Q: What surface does this minibinder cover on its target, the N-terminal domain of the bacterial type II secretion protein GspE?

Target: MDEFAFAFDGSSGTRDGQIARARKHGLDFVDLDSIRPLLAESIERWRLGETFLAEWPIVPIKLEGDVLHVGVADPLEDEAKRYLTFYFEVGKVVDVLVVEDALRNHLAERAKVA

Starting binder: PSEADYRALRDAFIRIKAVFHRALENGTLSPEELRELQRESERELEELVRGLGSPEMEELVRLMKAALADWAAAA

A model of the two together, with the target as the first chain:
């Protein structure tokens, strides 16, 4: 378990909990179940494999100009966002909070396609 | 680590990604050839951070290696 992915043990399991955490951190919350068309586009646009997702459980949601929005169960450290700008070749990464179970289910579906 | 160190690593990774992307798009490399490309790419990235003593730069290379493994397996 890398130290970026393990910021909050078991605390991200509810929608209301993540909405509250998002407000405290100045982040948006996104309901992954409400954006299925965007998630389908994400799978097609960003081919992420099992090895990457095991190390880095994120979902790219939307690219607006040079800003990539990524869904995460826990807020990203600034260094983690720098790493992701290299990987995705974008100018900036913005994290948004999502429910952990919804993220896990999406990443499992994503890994089957890759 | 200096800004030049980060830039060298970023530039190498972007070039490596482009080489993998083109090979996968064109279907011109066998799985074995893709694994060889992966190993060569990993050695290049490791050399760029060798001797820097930077845990941050080593973590970047670890993330990049995970991506390389996935790209090599995508054929």
């Amino acid at each position: 378990m890398d130290e970026f992915a393990f910021a909050f043990d078991g605390s991200s399991g509810t929608r209301d909990g993540q909405i509250a955490r998002a407000r405290k951190h100045g982040l948006d919350f996104v309901d992954l179940d409400s954006i299925r068309p965007l998630l389908a586009e994400s799978i097609e646009r960003w081919r992420l494999g099992e090895t990457f997702l095991a190390e880095w459980p994120i979902v790219p949601i939307k690219l607006e100009g040079d800003v990539l929005h990524v869904g995460v169960a826990d807020p990203l450290e600034d260094e983690a966002k720098r790493y992701l700008t290299f990987y995705f070749e974008v100018g900036k990464v913005v994290d948004v909070l999502v429910v952990e179970d919804a993220l896990r289910n999406h990443l499992a579906e994503r890994a089957k396609v890759a | 680590p200096s800004e030049a160190d980060y830039r060298a690593l970023r530039d190498a990774f972007i070039r490596i990604k482009a080489v993998f992307h083109r090979a996968l798009e064109n279907g011109t490399l066998s799985p074995e050839e893709l694994r060889e490309l992966q190993r060569e790419s990993e050695r290049e990235l490791e050399e760029l951070v060798r001797g820097l003593g930077s845990p941050e730069m080593e973590e970047l290379v670890r993330l990049m290696k995970a991506a390389l493994a996935d790209w090599a397996a995508a054929a």

A: Its first and third helices cover a helical patch with the target's aromatic Phe52, Tyr83, Phe86 and Tyr87, bordered by charged residues such as Glu79 and Glu89. The structures and binding effects, however plausible, are all computed rather than measured.

Q: Take the start as the current lead. The binder's Lys17 bonds to the target's Glu89 and Tyr87 backbone, and its Glu56 sits near the like-charged Glu79. What would you expect from glutamine in place of Lys17 and lysine in place of Glu56?

A: Expect roughly unchanged binding, so the lead stays. Gln17 hydrogen-bonds to the target's Phe86 backbone and Lys56 pairs with its Glu77, perhaps trading one salt bridge for another.

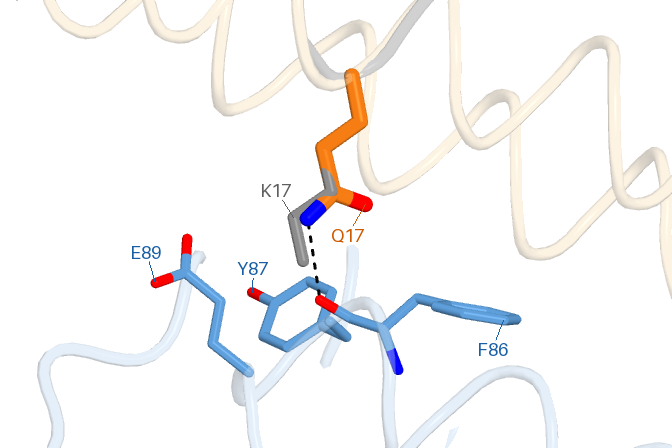
Glutamine in place of Lys17 near the target's Phe86, Tyr87 and Glu89, with the old side chain gray, the new orange and target residues blue. The close-ups each come from a single predicted structure, whose polar contacts are dashed; only those that persist from model to model count as bonds in the text.

Q: The binder's Arg10 rests on the target's Phe86, and Arg62 pairs with its Glu55. Tell me what leucine in place of Arg10 and lysine in place of Arg62 do to affinity.

A: They leave predicted affinity about level. Leu10 meets the target's Arg82, Tyr83 and Phe86, and Lys62 keeps the salt bridge. Neighbouring contacts come and go, possibly cancelling out.

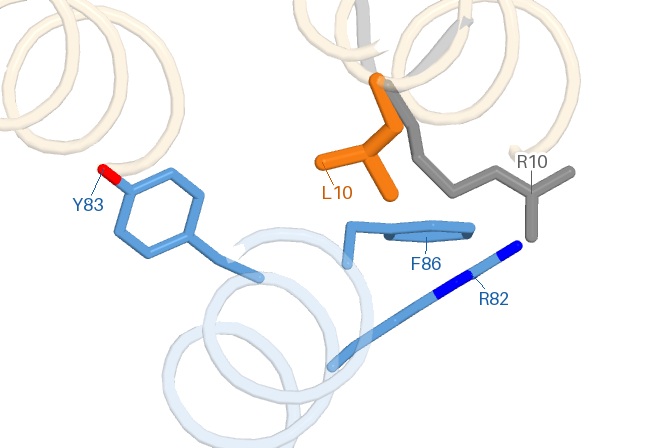
Leucine in place of Arg10, with the target's Arg82, Tyr83 and Phe86.

Q: The binder's Ala69 only grazes the target's Thr51. Would you keep asparagine in place of Lys17, Glu89's partner, with histidine in place of Ala69?

A: Drop it; predicted binding suffers. The pose is uncertain, though asparagine is uncharged and may be too short to bond as lysine or glutamine does.

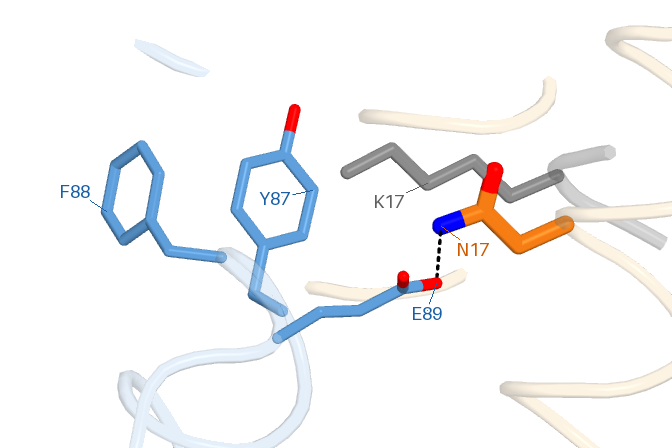
Asparagine in place of Lys17, with the target's Tyr87, Phe88 and Glu89.

Q: Is complex formation favoured by asparagine in place of Lys17 with aspartate in place of Glu59, which touches the target's Tyr83?

A: Disfavoured, in the model, with no reliable pose. Asparagine is the shared suspect, but is never tried alone.

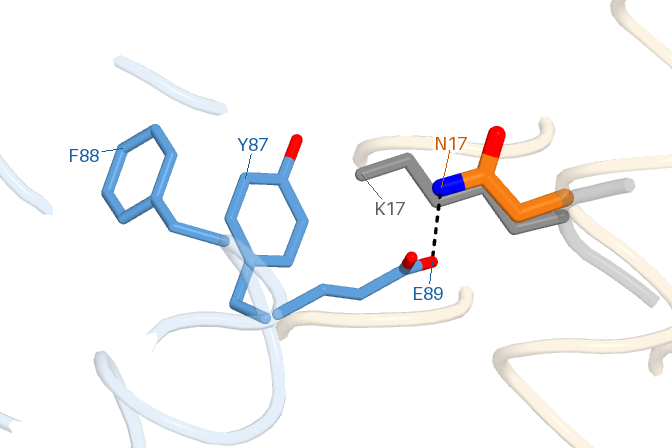
Asparagine in place of Lys17, beside the target's Tyr87, Phe88 and Glu89.

Q: What would you expect from isoleucine in place of Arg10 and asparagine in place of Arg62, the partners of the target's Phe86 and Glu55?

A: Expect weaker binding, likely. The placement is unresolved, but asparagine cannot form a salt bridge, and isoleucine suits helices less well than leucine.

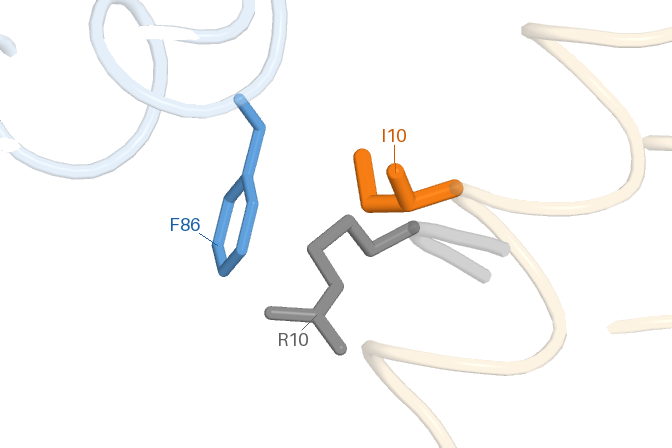
Isoleucine in place of Arg10, with the target's Phe86.

Q: The binder's Asp70 hydrogen-bonds to the target's Thr51 and Phe52. Tell me what leucine in place of Asp70 does, with methionine in place of Arg10, over Phe86.

A: The pair lowers predicted affinity and leaves the pose unsettled. Leucine's side chain cannot accept hydrogen bonds from the backbone at that helix's start, a plausible cause.

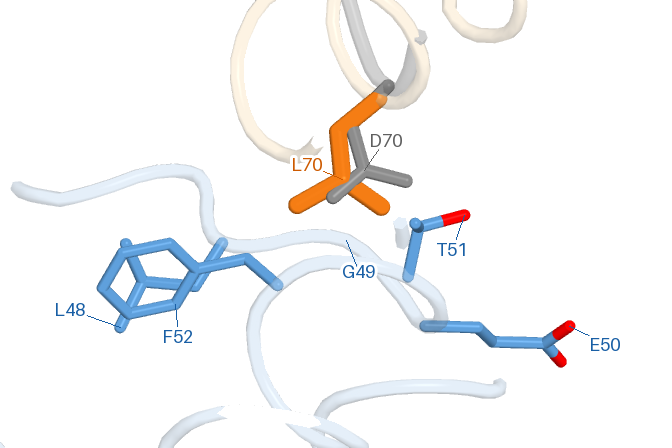
Leucine in place of Asp70, overlaid on the earlier pose, with the target's Leu48 through Phe52.

Q: The binder's Glu59 and Trp71 touch the target's Tyr83 and Tyr87, respectively. Would you keep methionine in place of Glu59 with valine in place of Trp71?

A: Either way; predicted binding hardly shifts, and the lead stays. With the pose in doubt, this is weak evidence that tryptophan is dispensable.

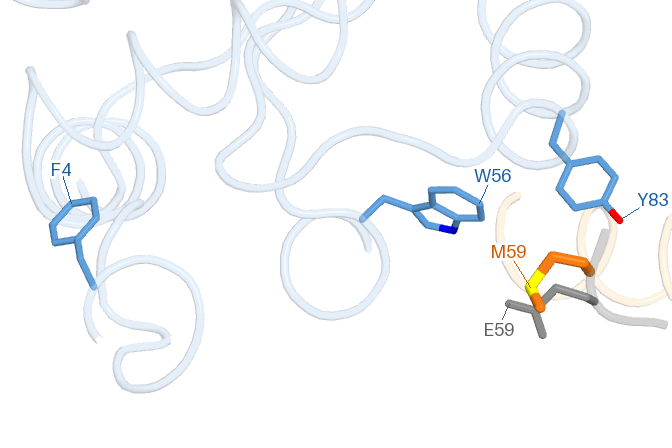
Methionine in place of Glu59, with the target's Phe4, Trp56 and Tyr83.

Q: Is complex formation favoured by arginine in place of Glu56, near the target's Glu79, and aspartate in place of Glu59, against its Tyr83?

A: Neither favoured nor disfavoured, as modelled. Arg56 touches Glu79 and makes a backbone hydrogen bond with Tyr83, which Asp59 still contacts. Relieving that repulsion apparently buys little.

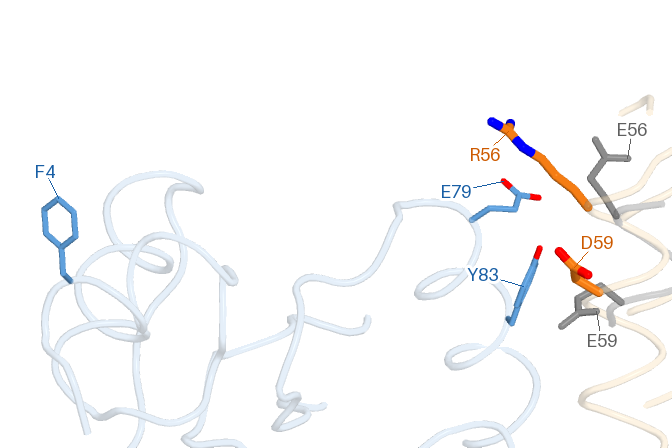
Arginine in place of Glu56 and aspartate in place of Glu59, with the target's Phe4, Glu79 and Tyr83.

Q: The binder's Leu60 lies against the target's Tyr83 and Phe86, and Ala67 against its Tyr87. What would you expect from methionine in place of Leu60 and isoleucine in place of Ala67?

A: Expect weaker binding, likely. No dependable pose emerges, but isoleucine may crowd a space that fits alanine.

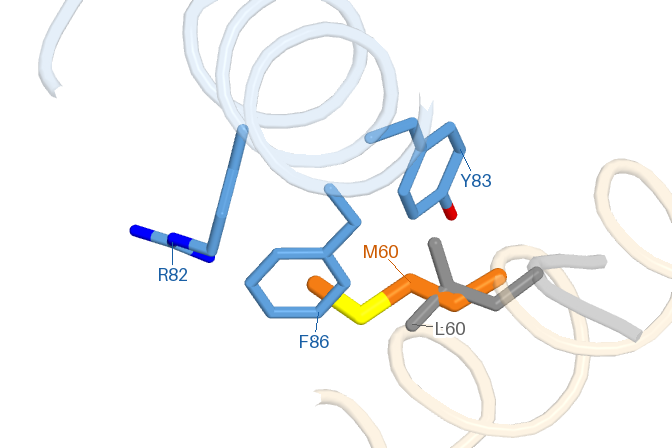
Methionine in place of Leu60, with the target's Arg82, Tyr83 and Phe86.

Q: Tell me what aspartate in place of Glu59 and glutamate in place of Ala67 do, next to the target's Tyr83 and Tyr87.

A: They lower predicted affinity, with the pose unclear. Aspartate is tolerated in the Arg56 variant, so suspicion falls on glutamate's bulk and charge among aromatic rings.

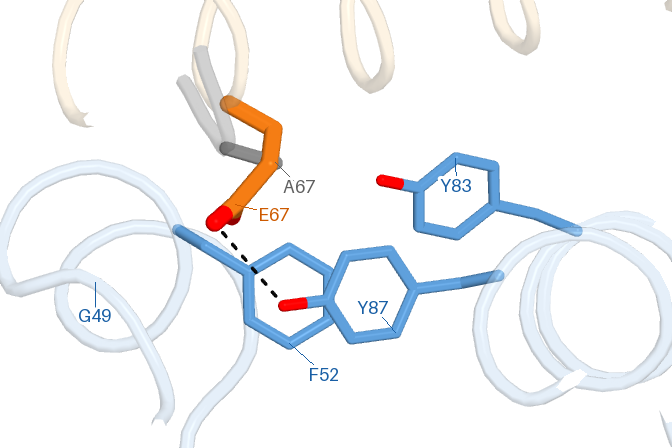
Glutamate in place of Ala67, with the target's Gly49, Phe52, Tyr83 and Tyr87.

Q: The binder's Glu25 has no steady partner, and Ala66 touches the target's Thr51. Would you keep aspartate in place of Glu25 with isoleucine in place of Ala66?

A: Keep it; predicted binding improves greatly, making this the current lead. Asp25 forms a salt bridge with the target's Arg47, which the binder's His21 now touches too. Ile66 reaches the target's Phe52 as well as Thr51. Charge pairing and added hydrophobic contact may both contribute.

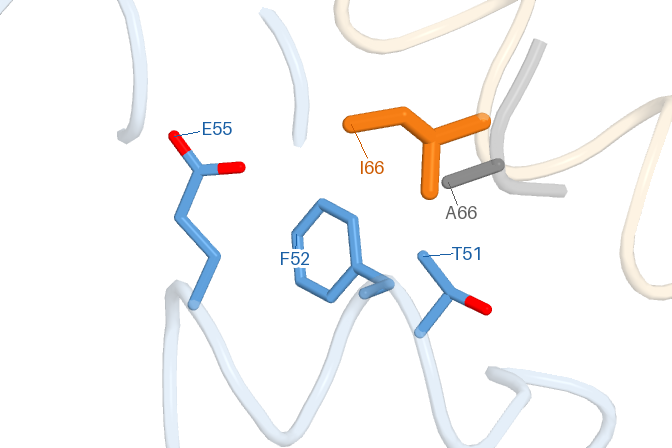
Isoleucine in place of Ala66, with the target's Thr51, Phe52 and Glu55.

Q: The binder's Leu24 now leans on the target's Arg47. Is complex formation favoured by aspartate in place of Leu24 and tyrosine in place of Ile66, which covers Thr51 and Phe52?

A: Disfavoured, by prediction, so the lead stays. Asp24 pairs with Arg47, but the binder's His21 loses that contact, and Tyr66 trades the target's Phe52 for Glu55. The added salt bridge seemingly cannot repay the lost packing.

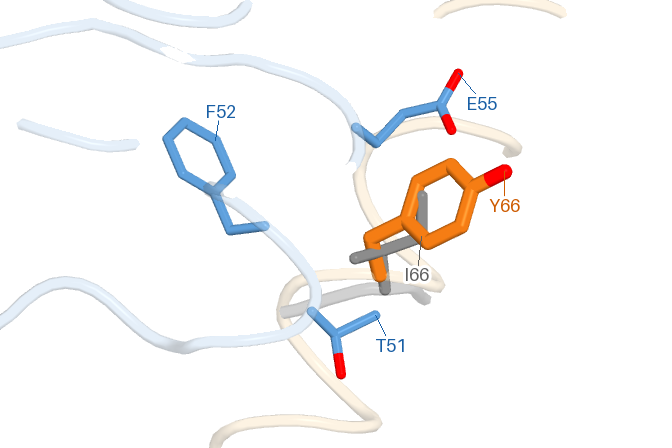
Tyrosine in place of Ile66, with the target's Thr51, Phe52 and Glu55.

Q: In the current lead, Glu59 touches the target's Glu79, and Leu63 its Trp56 and Tyr83. What would you expect from glutamine in place of Glu59 and isoleucine in place of Leu63?

A: Expect stronger binding, probably; this step becomes the current lead. Gln59 hydrogen-bonds to the target's Glu77, and Ile63 adds its Phe52, Glu79 and Ala80. Removing a negative charge beside acids and filling the hollow better could both help, despite the loss of the binder's Arg62 salt bridge.

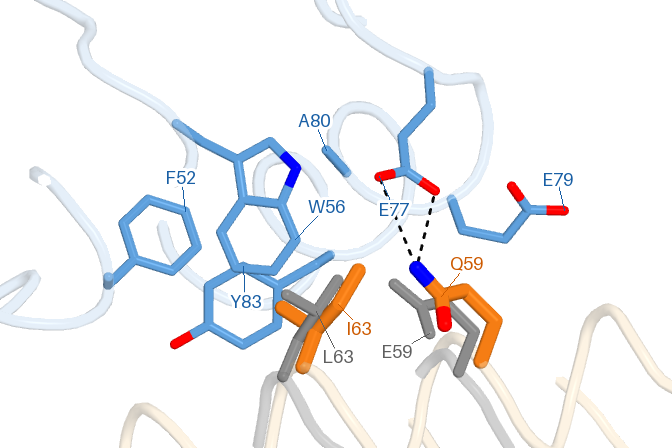
Isoleucine in place of Leu63 and glutamine in place of Glu59, with the target's Phe52, Trp56, Glu77, Glu79, Ala80 and Tyr83.

Q: Tell me what valine in place of Arg10, on the target's Phe86, does with lysine in place of Glu56, which now just brushes its Glu79.

A: They lower predicted affinity sharply. Both keep those contacts, but the binder's Ile14, His21 and Gln59 lose their links to the target's Glu89, Tyr87 and Glu77, respectively. Valine's poor fit in helices may contribute, though the contacts hardly explain so large a drop.

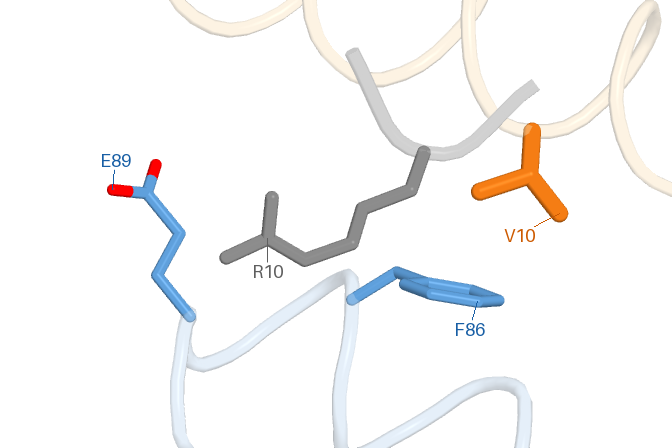
Valine in place of Arg10, with the target's Phe86 and Glu89.

Q: The binder's Lys17 holds the target's Tyr87 and Glu89, and Trp71 its Tyr87 and Arg47 backbone. Would you keep arginine in place of Lys17 with histidine in place of Trp71?

A: Drop it; predicted binding suffers badly, and no trustworthy pose remains. Altering both of these neighbours of Tyr87 may disrupt its fit, even with the positive charge retained.

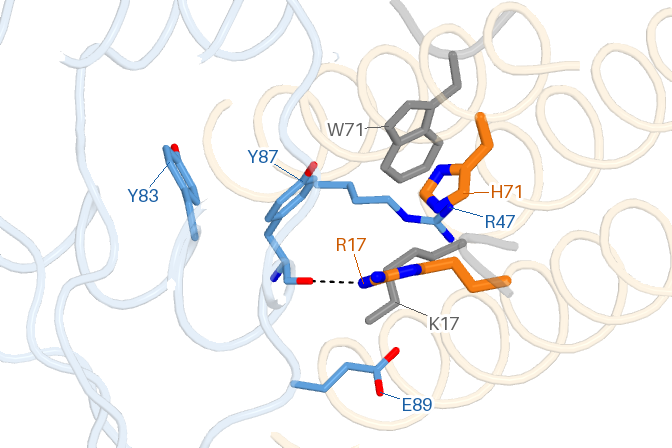
Arginine in place of Lys17 and histidine in place of Trp71, with the target's Arg47, Tyr83, Tyr87 and Glu89.

Q: Is complex formation favoured by glutamine in place of Glu56, skimming the target's Glu79, and serine in place of Leu60, against its Arg82, Tyr83 and Phe86?

A: Neither way, in the model, so the lead stays. Gln56 touches Glu79 and Ser60 hydrogen-bonds to it, perhaps offsetting the lost leucine packing.

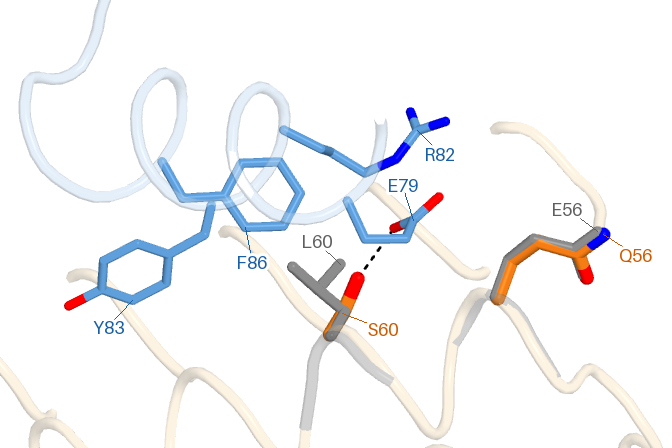
Serine in place of Leu60 and glutamine in place of Glu56, with the target's Glu79, Arg82, Tyr83 and Phe86.

Q: What would you expect from arginine in place of Gln59, bonded to the target's Glu77, and leucine in place of Ile63, nestled between its Phe52 and Ala80?

A: Expect much weaker binding. Arg59 pairs with the target's Glu79 but gives up Glu77, while Leu63 loses Glu79 and Ala80. Precise fit seems to outweigh a new salt bridge, though neither substitution is isolated.

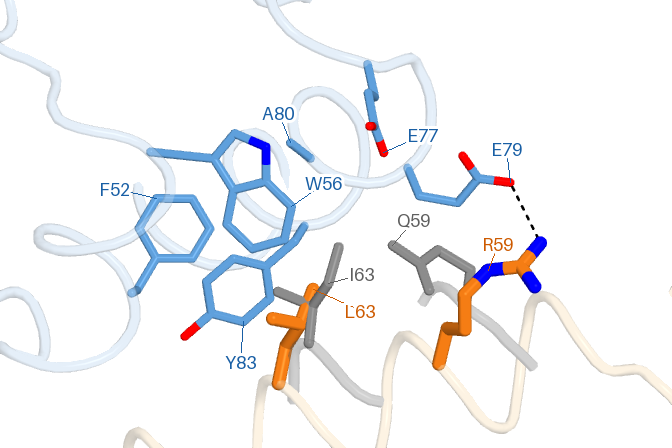
Leucine in place of Ile63 and arginine in place of Gln59, with the target's Phe52, Trp56, Glu77, Glu79, Ala80 and Tyr83.

Q: Which design is best overall?

A: The one carrying Asp25, Gln59, Ile63 and Ile66, which has a confidently modelled interface and is predicted to bind far better than the start.

Final binder: PSEADYRALRDAFIRIKAVFHRALDNGTLSPEELRELQRESERELEELVRGLGSPEMEQLVRIMKIALADWAAAA

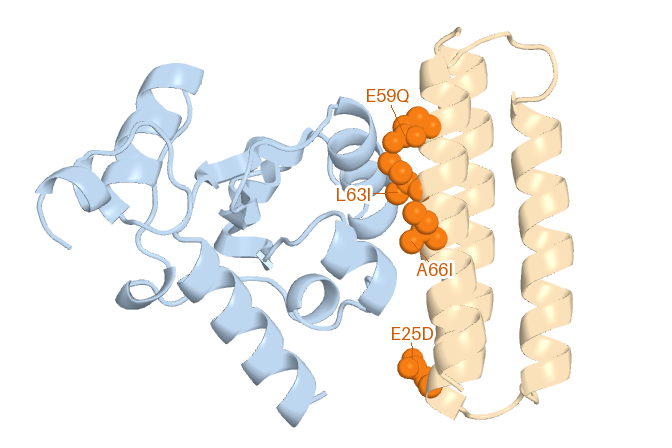
The final complex, target pale blue and binder pale orange, with side chains that differ from the start as orange spheres.

Q: What does this target want from a binder?

A: The predictions favour isoleucine at binder positions 63 and 66, against the target's Phe52 and Trp56, with neutral Gln59 beside its acidic residues and Asp25 facing its Arg47. They favour retaining the binder's Asp70 for backbone hydrogen bonds, Lys17 and Trp71 around the target's Tyr87, Arg10 over its Phe86, and a small residue at position 67. Binder positions 56 and 60 look more forgiving.

Since substitutions come in pairs, the warnings are inferences: avoid asparagine at binder position 17, valine or isoleucine at 10, tyrosine at 66, and salt bridges gained at the cost of close packing.